ThiS from Campylobacter is a small sulfur-carrier protein of thiamine biosynthesis. Its sequence is: MVEIKVNGEILHFNISLSVSELLEFKNFKTERIAVELDGKILKKSFWNSTKITNGQIYEIVELVGGG

The site comprises the target's last strand, its glycine-rich tail and the adjoining face of its sheet. It is engaged by a 93-residue minibinder with the starting sequence: DKEILEEFAKRVLKRFKEENKNLKIKKPVRLDMEFKLTRDGKERIFKATFYVSNGKASFELDIEGISEEALFRLLKLMMVIILDELKEKVKKQ

Here is the predicted structure of the unmutated complex.
Amino acid sequence: MVEIKVNGEILHFNISLSVSELLEFKNFKTERIAVELDGKILKKSFWNSTKITNGQIYEIVELVGGG
Amino acid sequence: DKEILEEFAKRVLKRFKEENKNLKIKKPVRLDMEFKLTRDGKERIFKATFYVSNGKASFELDIEGISEEALFRLLKLMMVIILDELKEKVKKQ
């Protein structure tokens, strides 16, 4: 059981996921997002290799128009 | 609040130049953007504008009801995206 917080919402998972898998679960489809893990920006190059663990706090923002 | 956004704009431009020494901003760049933030199960869409011309940058952000602490965290995340967007625009000049 893994418990994390994403944008203030508490989520529970029976298995550990990579950050890439978490983003798919939350339906973030675009490469135009930024992710912060426990107060530090998590670069996209680390999303596949970073696993969720109990107590992690994620903040995510998405560019949905323009640029 | 206004001072925070002015300083943010300066930091974005400074960071862009540090990370992209091979790129020169030849023409003014305007990025009109819409961002989505989900908080406590509620989605907010807000607008932001980044503008740079003649070595000077400005930033506008249309969001209300946000604490100063939350604003700094949001800006930190937005900088990641803005730098990528600015890089793509400058590369196309």

All structures and binding outcomes described here are computed, not measured.

At the start, the binder's first strand pairs with the target backbone at Glu62, Val64, Gly65 and Gly67. The binder's second helix lies across a nonpolar patch formed by target Ala34, Ile41, Val61 and Leu63, with target Arg32, Glu36 and Glu59 around the rim. Each mutant is made from, and compared with, the best design so far, called the incumbent.

The combination of E34P, L37E, V80K and E85M is predicted to be strongly unfavorable for binding. The mutant has no reliable placement on the target, so any explanation rests on the old contacts. Binder Glu34 pairs with the backbone of target Val64 and Gly65, a role ill suited to proline, which lacks an amide hydrogen. V80K brings a charge to target Ala34 and Ile41, and E85M forfeits a salt bridge to target Arg32. Any of these could contribute.

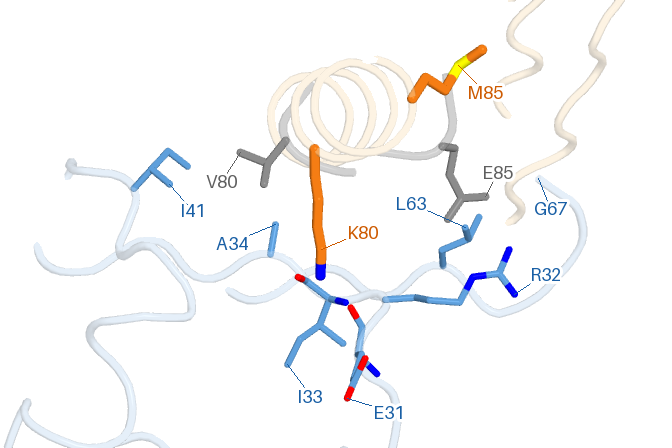
V80K and E85M are laid onto the incumbent's pose near target Arg32, Ala34, Ile41 and Leu63, with old side chains gray, new ones orange and target residues blue. Only one of the repeated predictions is pictured each time, with dashes for its possible hydrogen bonds; a bond that most other predictions lack is treated as absent in the text.

With E34T, K76T, L77K and I81F installed, the binder is expected to prove far inferior. Binder Thr34 preserves the strand pairing, but Thr76 gives up a salt bridge to target Glu36 and a hydrogen bond to target Gly39. Binder Lys77 makes its own bridge to Glu36 while leaving target Ala34 and Val35, and Phe81 exchanges target Val61 for Arg32. The helix may fit less well, though no single edit can be blamed.

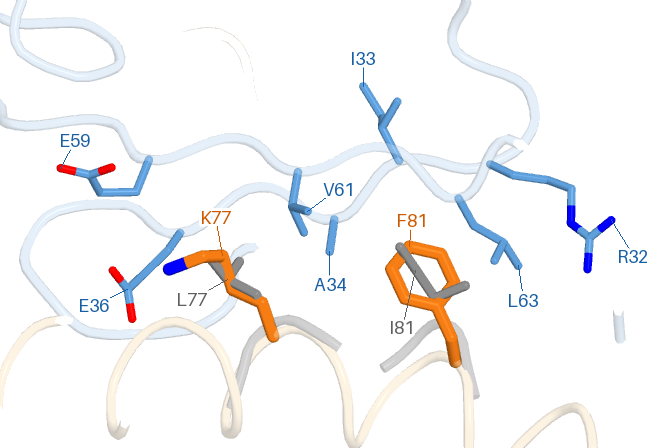
L77K and I81F are shown with target Arg32, Ala34, Glu36, Val61 and Leu63.

Adding K17A, D40E, K76R and L77K should leave predicted binding about the same. Binder position 17 has no lasting contact, Glu40 keeps the backbone hydrogen bond to target Asn7, and Arg76 retains the polar links to target Glu36 and Gly39. Binder Lys77 again bridges to Glu36 while lying against target Ile41 and Val61. Lysine is thus tolerated in this company, perhaps because its methylene chain replaces part of the leucine surface.

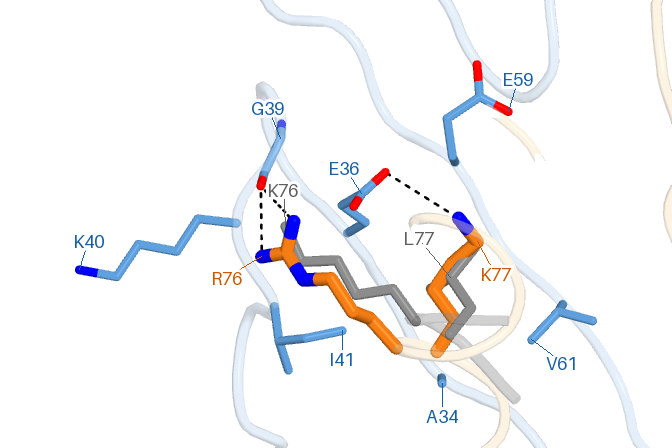
L77K and K76R are shown with target Glu36, Gly39, Ile41 and Val61.

If I45F is introduced, modelled binding stays about the same. Ile45, on the binder's second strand, has no persistent partner, whereas phenylalanine reaches target Val64. Meanwhile binder Leu74 loses touch with target Val61, and the added ring brings no evident net gain.

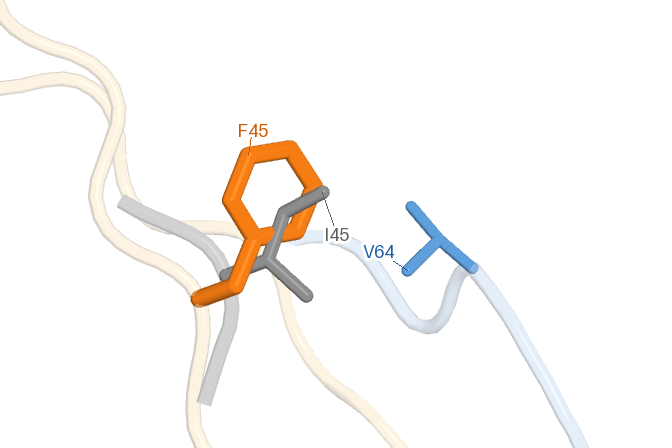
I45F is shown beside target Val64.

The set L31A, M33N, F35R and T38Q greatly weakens predicted affinity, and no dependable complex emerges. In the incumbent, binder Met33 rests on target Leu63, and Phe35 on both Val61 and Leu63. Replacing these hydrophobic groups with an amide and a charge is a plausible cause. Their effect cannot be separated from the edits at binder Leu31, which grazes target Gly67, and Thr38, which hydrogen-bonds to target Asn7.

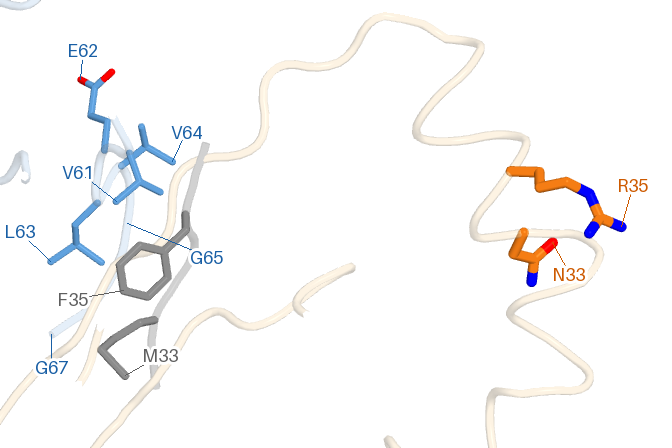
F35R and M33N are laid onto the incumbent's pose near target Val61 and Leu63.

A70R is computed to be neutral for binding. Neither alanine nor arginine at this position of the binder's second helix keeps in contact with the target, so the new charge apparently goes unused.

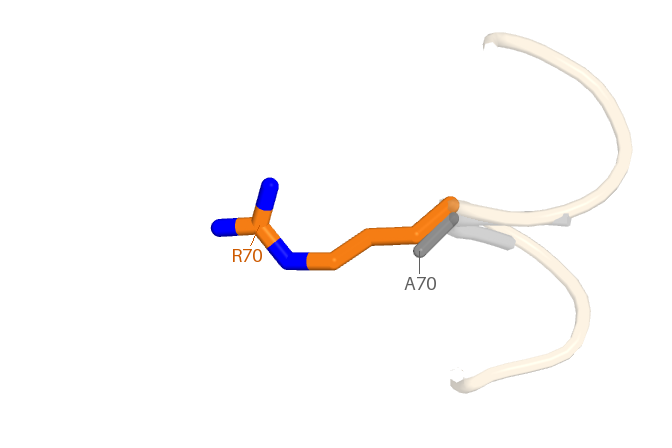
A70R is shown with no target residue near enough to draw.

With K24E, T38I, R39P and M78L installed, the mutant is predicted to be an inferior binder. Binder Pro39 cannot keep the arginine's salt bridge to target Glu59, and Ile38 loses the backbone hydrogen bond to target Asn7, which both new residues merely brush. Binder Leu78 gains contact with target Val61 as Leu74 loses it, and position 24 stays out of the interface. A loosened end of the first strand may account for the decline.

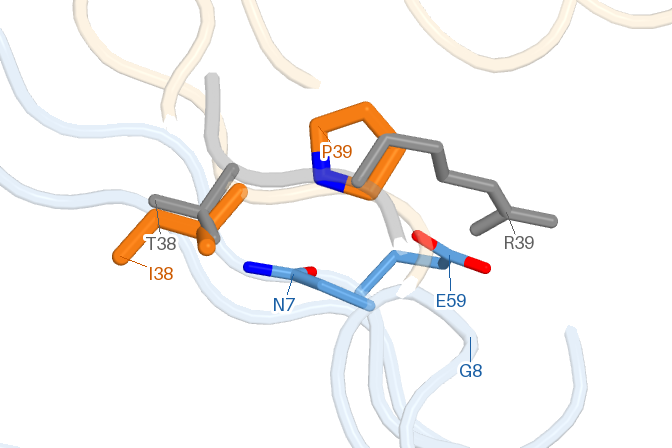
R39P and T38I are shown with target Asn7, Gly8 and Glu59.

Adding L77V alone is expected to make binding much weaker. Binder Leu77 spans target Ala34, Val35, Glu36, Ile41, Glu59 and Val61, whereas valine falls short of Ala34, Val35 and Ile41. Binder Lys76 also leaves target Ile41, and Asp40 loses its hydrogen bond to target Asn7. Since lysine can be accommodated here, reach seems to matter more than hydrophobicity alone. The β-branch of valine also suits a helix poorly.

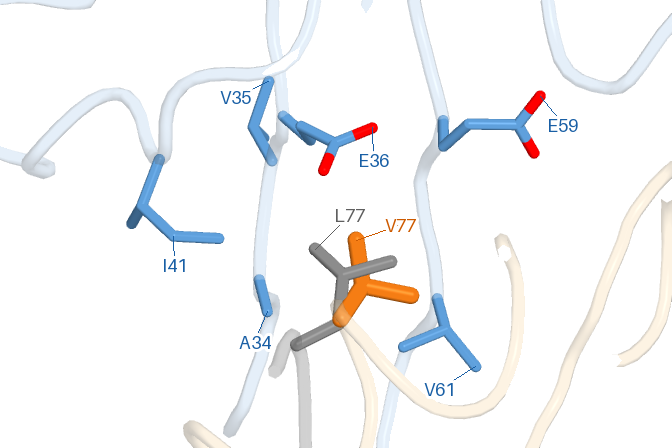
L77V is shown with target Ala34, Val35, Glu36, Ile41, Glu59 and Val61.

If D1P, N22H, F46A and L77K are introduced, binding is predicted to improve. This mutant becomes the incumbent, and all four edits are carried forward. Of the new residues, only Lys77 steadily touches the target, trading Ala34 and Val35 for a salt bridge to Glu36 while keeping Ile41, Glu59 and Val61. A long chain with a positive tip suits this boundary between nonpolar and acidic surface. Elsewhere, binder Leu37 gains target Val61, Lys76 gives up its bridge to target Glu36, and Thr38 loses its hydrogen bond to target Asn7. Earlier mutants containing L77K show no gain, so the other three edits may matter too, perhaps through the binder's fold.

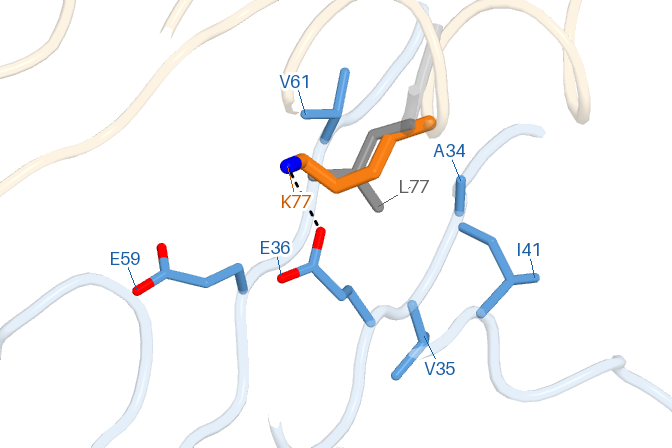
L77K is shown with target Ala34, Val35, Glu36, Ile41, Glu59 and Val61.

Together, E34F, I45H, L74E and I81A sharply reduce computed affinity, leaving the bound arrangement uncertain. In the incumbent, binder Ile81 fits among target Arg32, Ile33, Ala34, Val61 and Leu63, a space that alanine could hardly fill. L74E puts a carboxylate where leucine meets target Val61. Lost nonpolar packing is a reasonable suspect, although the two edits near target Val64 may share responsibility.

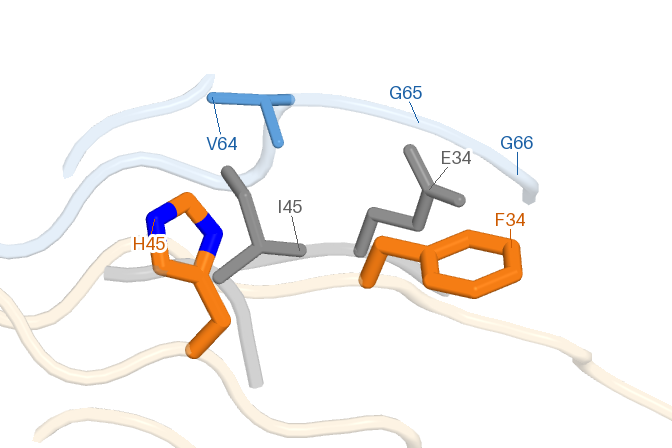
E34F and I45H are shown with target Val64, Gly65 and Gly66.

The combination of D32A, R73K, K77V and I81E is modelled as highly unfavorable for binding. Binder Ala32 keeps the backbone bond to target Gly67, and the salt bridge from position 73 moves from target Glu36 to Glu59. Binder Val77 loses target Ile41 and the bridge to Glu36. Binder Glu81 pairs with target Arg32 but abandons the isoleucine's nonpolar partners. The new ion pairs apparently cannot compensate for the lost packing.

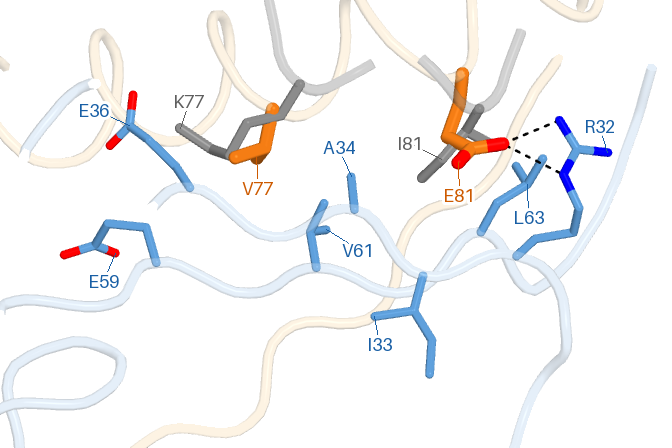
K77V and I81E are shown with target Arg32, Ala34, Glu36, Val61 and Leu63.

With E34Q, R73D, V80H and E85D installed, the binder is predicted to be markedly inferior, and it cannot be positioned with confidence. Judging from the incumbent, binder His80 would put a larger, more polar group against target Ala34 and Ile41. Binder Asp85 might be too short for target Arg32 and Leu63, and Asp73 reverses a charge facing target Glu36. This mutant does not distinguish among these changes and the conservative E34Q.

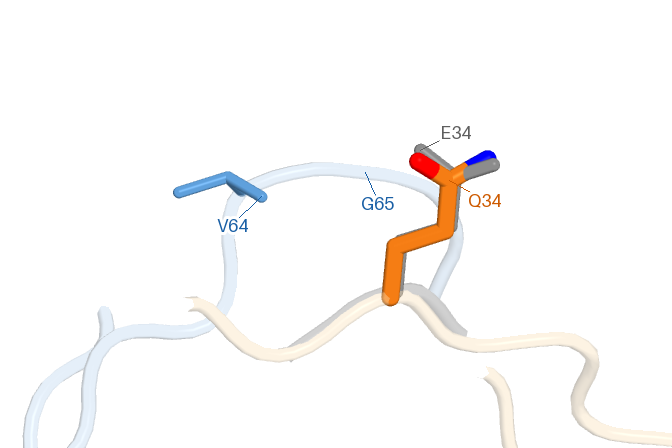
E34Q is shown with target Val64 and Gly65.

Adding L37F should make predicted binding tighter, and the edit is carried into a new incumbent. The contacts do not explain the gain. Leu37, on the binder's first strand, rests against target Val61, whereas phenylalanine only skims Ile60 and Val61. The salt bridges from binder Lys36 to target Glu62 and from binder Arg39 to target Glu59 also disappear. The ring might steady the binder's own strand, but that is conjecture.

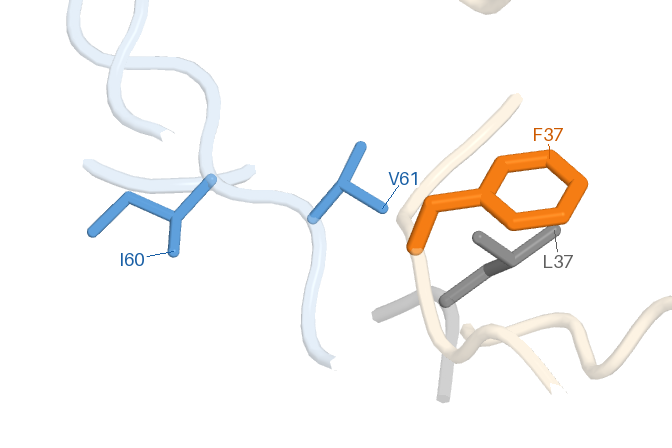
L37F is shown with target Ile60 and Val61.

If A70R is introduced into this incumbent, binding is expected to stay much the same. As in the earlier background, neither side chain finds a steady partner on the target.

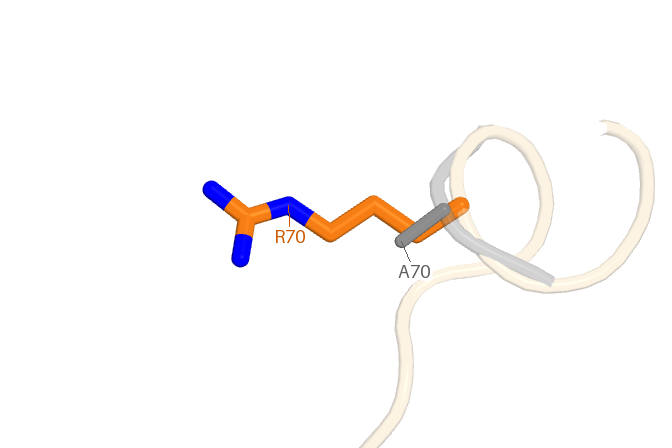
A70R is shown without any target residue in drawing range.

K56E leaves predicted affinity essentially as it is. This position on the binder's third strand lies outside the interface with either residue, which probably explains why its charge can be reversed.

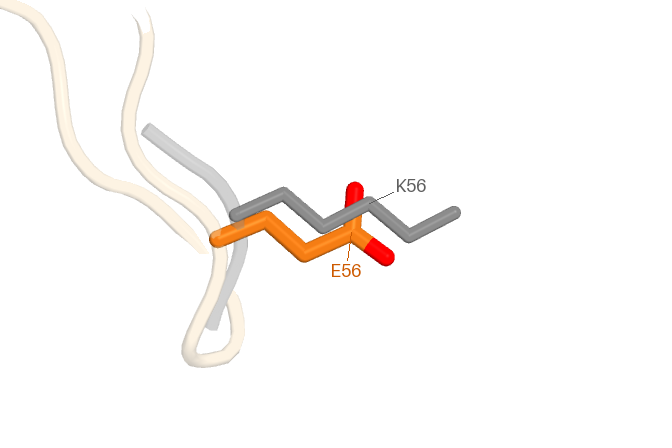
K56E is shown with no target residue close enough to include.

S53E is predicted to be neutral for binding. Ser53, on the binder's second strand, makes no sustained contact with the target, and the longer, charged glutamate acquires none.

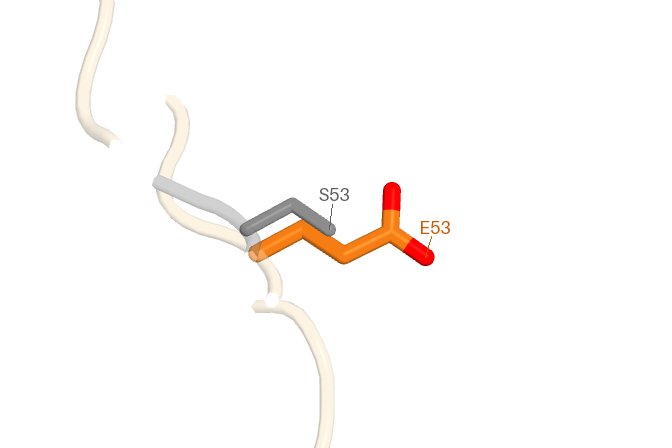
S53E is shown with the target too distant to draw.

With K21D, I66V, K77L and I81L installed, the mutant is computed to be a poorer binder. Binder loop positions 21 and 66 remain clear of the target. The restored Leu77 recovers target Ala34 and Val35 but sacrifices the bridge to Glu36, while binder Leu81 loses target Leu63. New salt bridges from binder Lys36 to target Glu62 and from binder Arg73 to target Glu59 do not rescue the mutant. Both the charge at 77 and the shape at 81 may count, but neither is isolated.

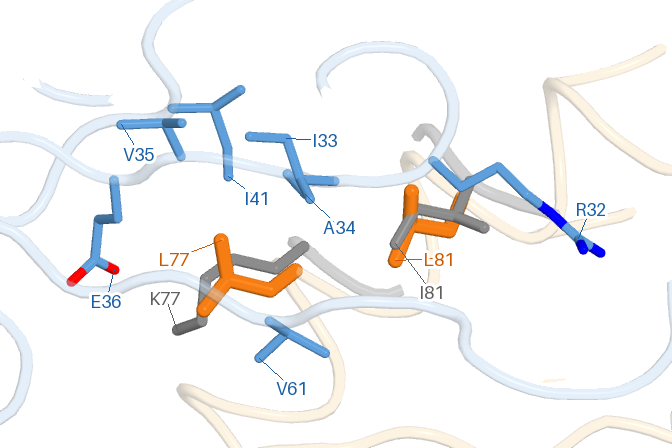
K77L and I81L are shown with target Arg32, Ala34, Glu36, Ile41 and Val61.

Adding T38S should make no appreciable difference to modelled binding. Binder Ser38 keeps the threonine's contact with target Asn7 and adds a hydrogen bond to its backbone, and binder Lys36 regains its bridge to target Glu62. Such polar bonds compete with water, which may be why they bring so little.

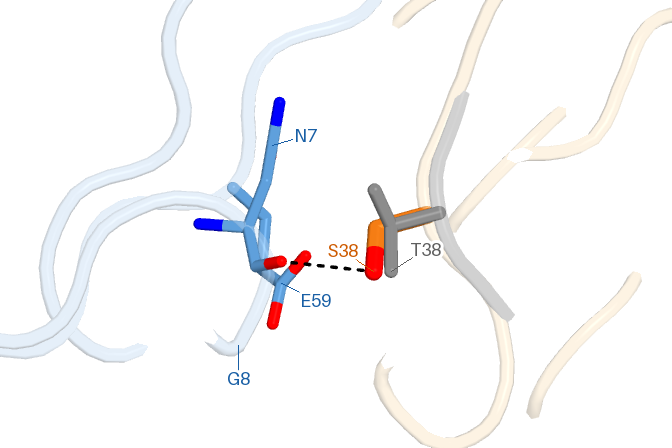
T38S is shown with target Asn7, Gly8 and Glu59.

If R73D is introduced, binding is predicted to stay about the same. The arginine's salt bridge to target Glu36 gives way to a close approach of like charges. However, binder Lys76 now bridges to Glu36 and hydrogen-bonds to target Gly39, possibly offsetting the loss. This suggests that R73D is not by itself responsible for the large decline seen alongside E34Q, V80H and E85D.

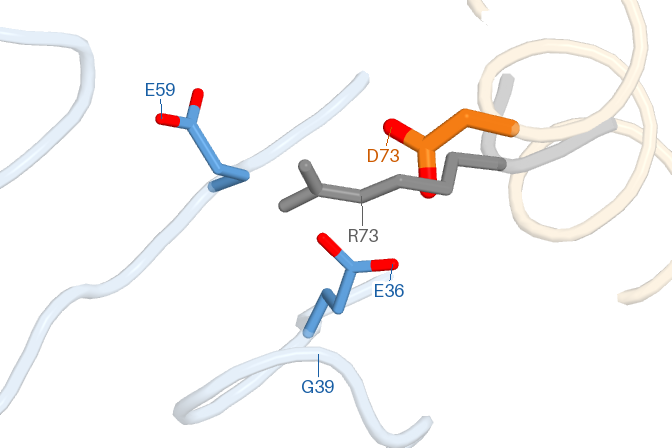
R73D is shown with target Glu36, Gly39 and Glu59.

The best design overall carries D1P, N22H, L37F, F46A and L77K. It is predicted to bind better than the starting design, through a confidently modelled interface. Its sequence is: PKEILEEFAKRVLKRFKEENKHLKIKKPVRLDMEFKFTRDGKERIAKATFYVSNGKASFELDIEGISEEALFRLLKKMMVIILDELKEKVKKQ

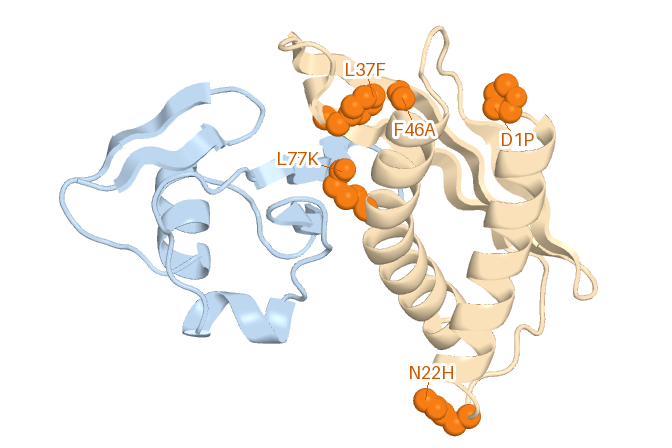
The whole final complex is shown with the target pale blue, the binder pale orange and the side chains that differ from the start as orange spheres.

For this target, the predictions favor a binder that pairs a strand with the target's last strand and covers the neighboring nonpolar patch with a helix. Binder positions 32, 34 and 36 supply the backbone hydrogen bonds, while the hydrophobic Met33 and Phe35 cover target Leu63 and Val61. Phenylalanine is preferred to leucine at binder position 37, for reasons the contacts do not reveal. On the helix, position 77 calls for a side chain long enough to reach target Ile41, and the lysine of the best design also pairs with target Glu36. The favored designs keep the compact, nonpolar Val80 and Ile81, along with Glu85 beside target Leu63, although the evidence for these, as for Met33 and Phe35, comes from combined edits.

The clearest thing to avoid is valine at binder position 77. With less certainty, the predictions also disfavor proline in the pairing strand, polar or charged replacements at binder positions 33, 35, 74 and 80, and departures from isoleucine at 81. Single charge edits away from the interface make little predicted difference, and salt bridges at the rim appear largely exchangeable so long as the central packing holds.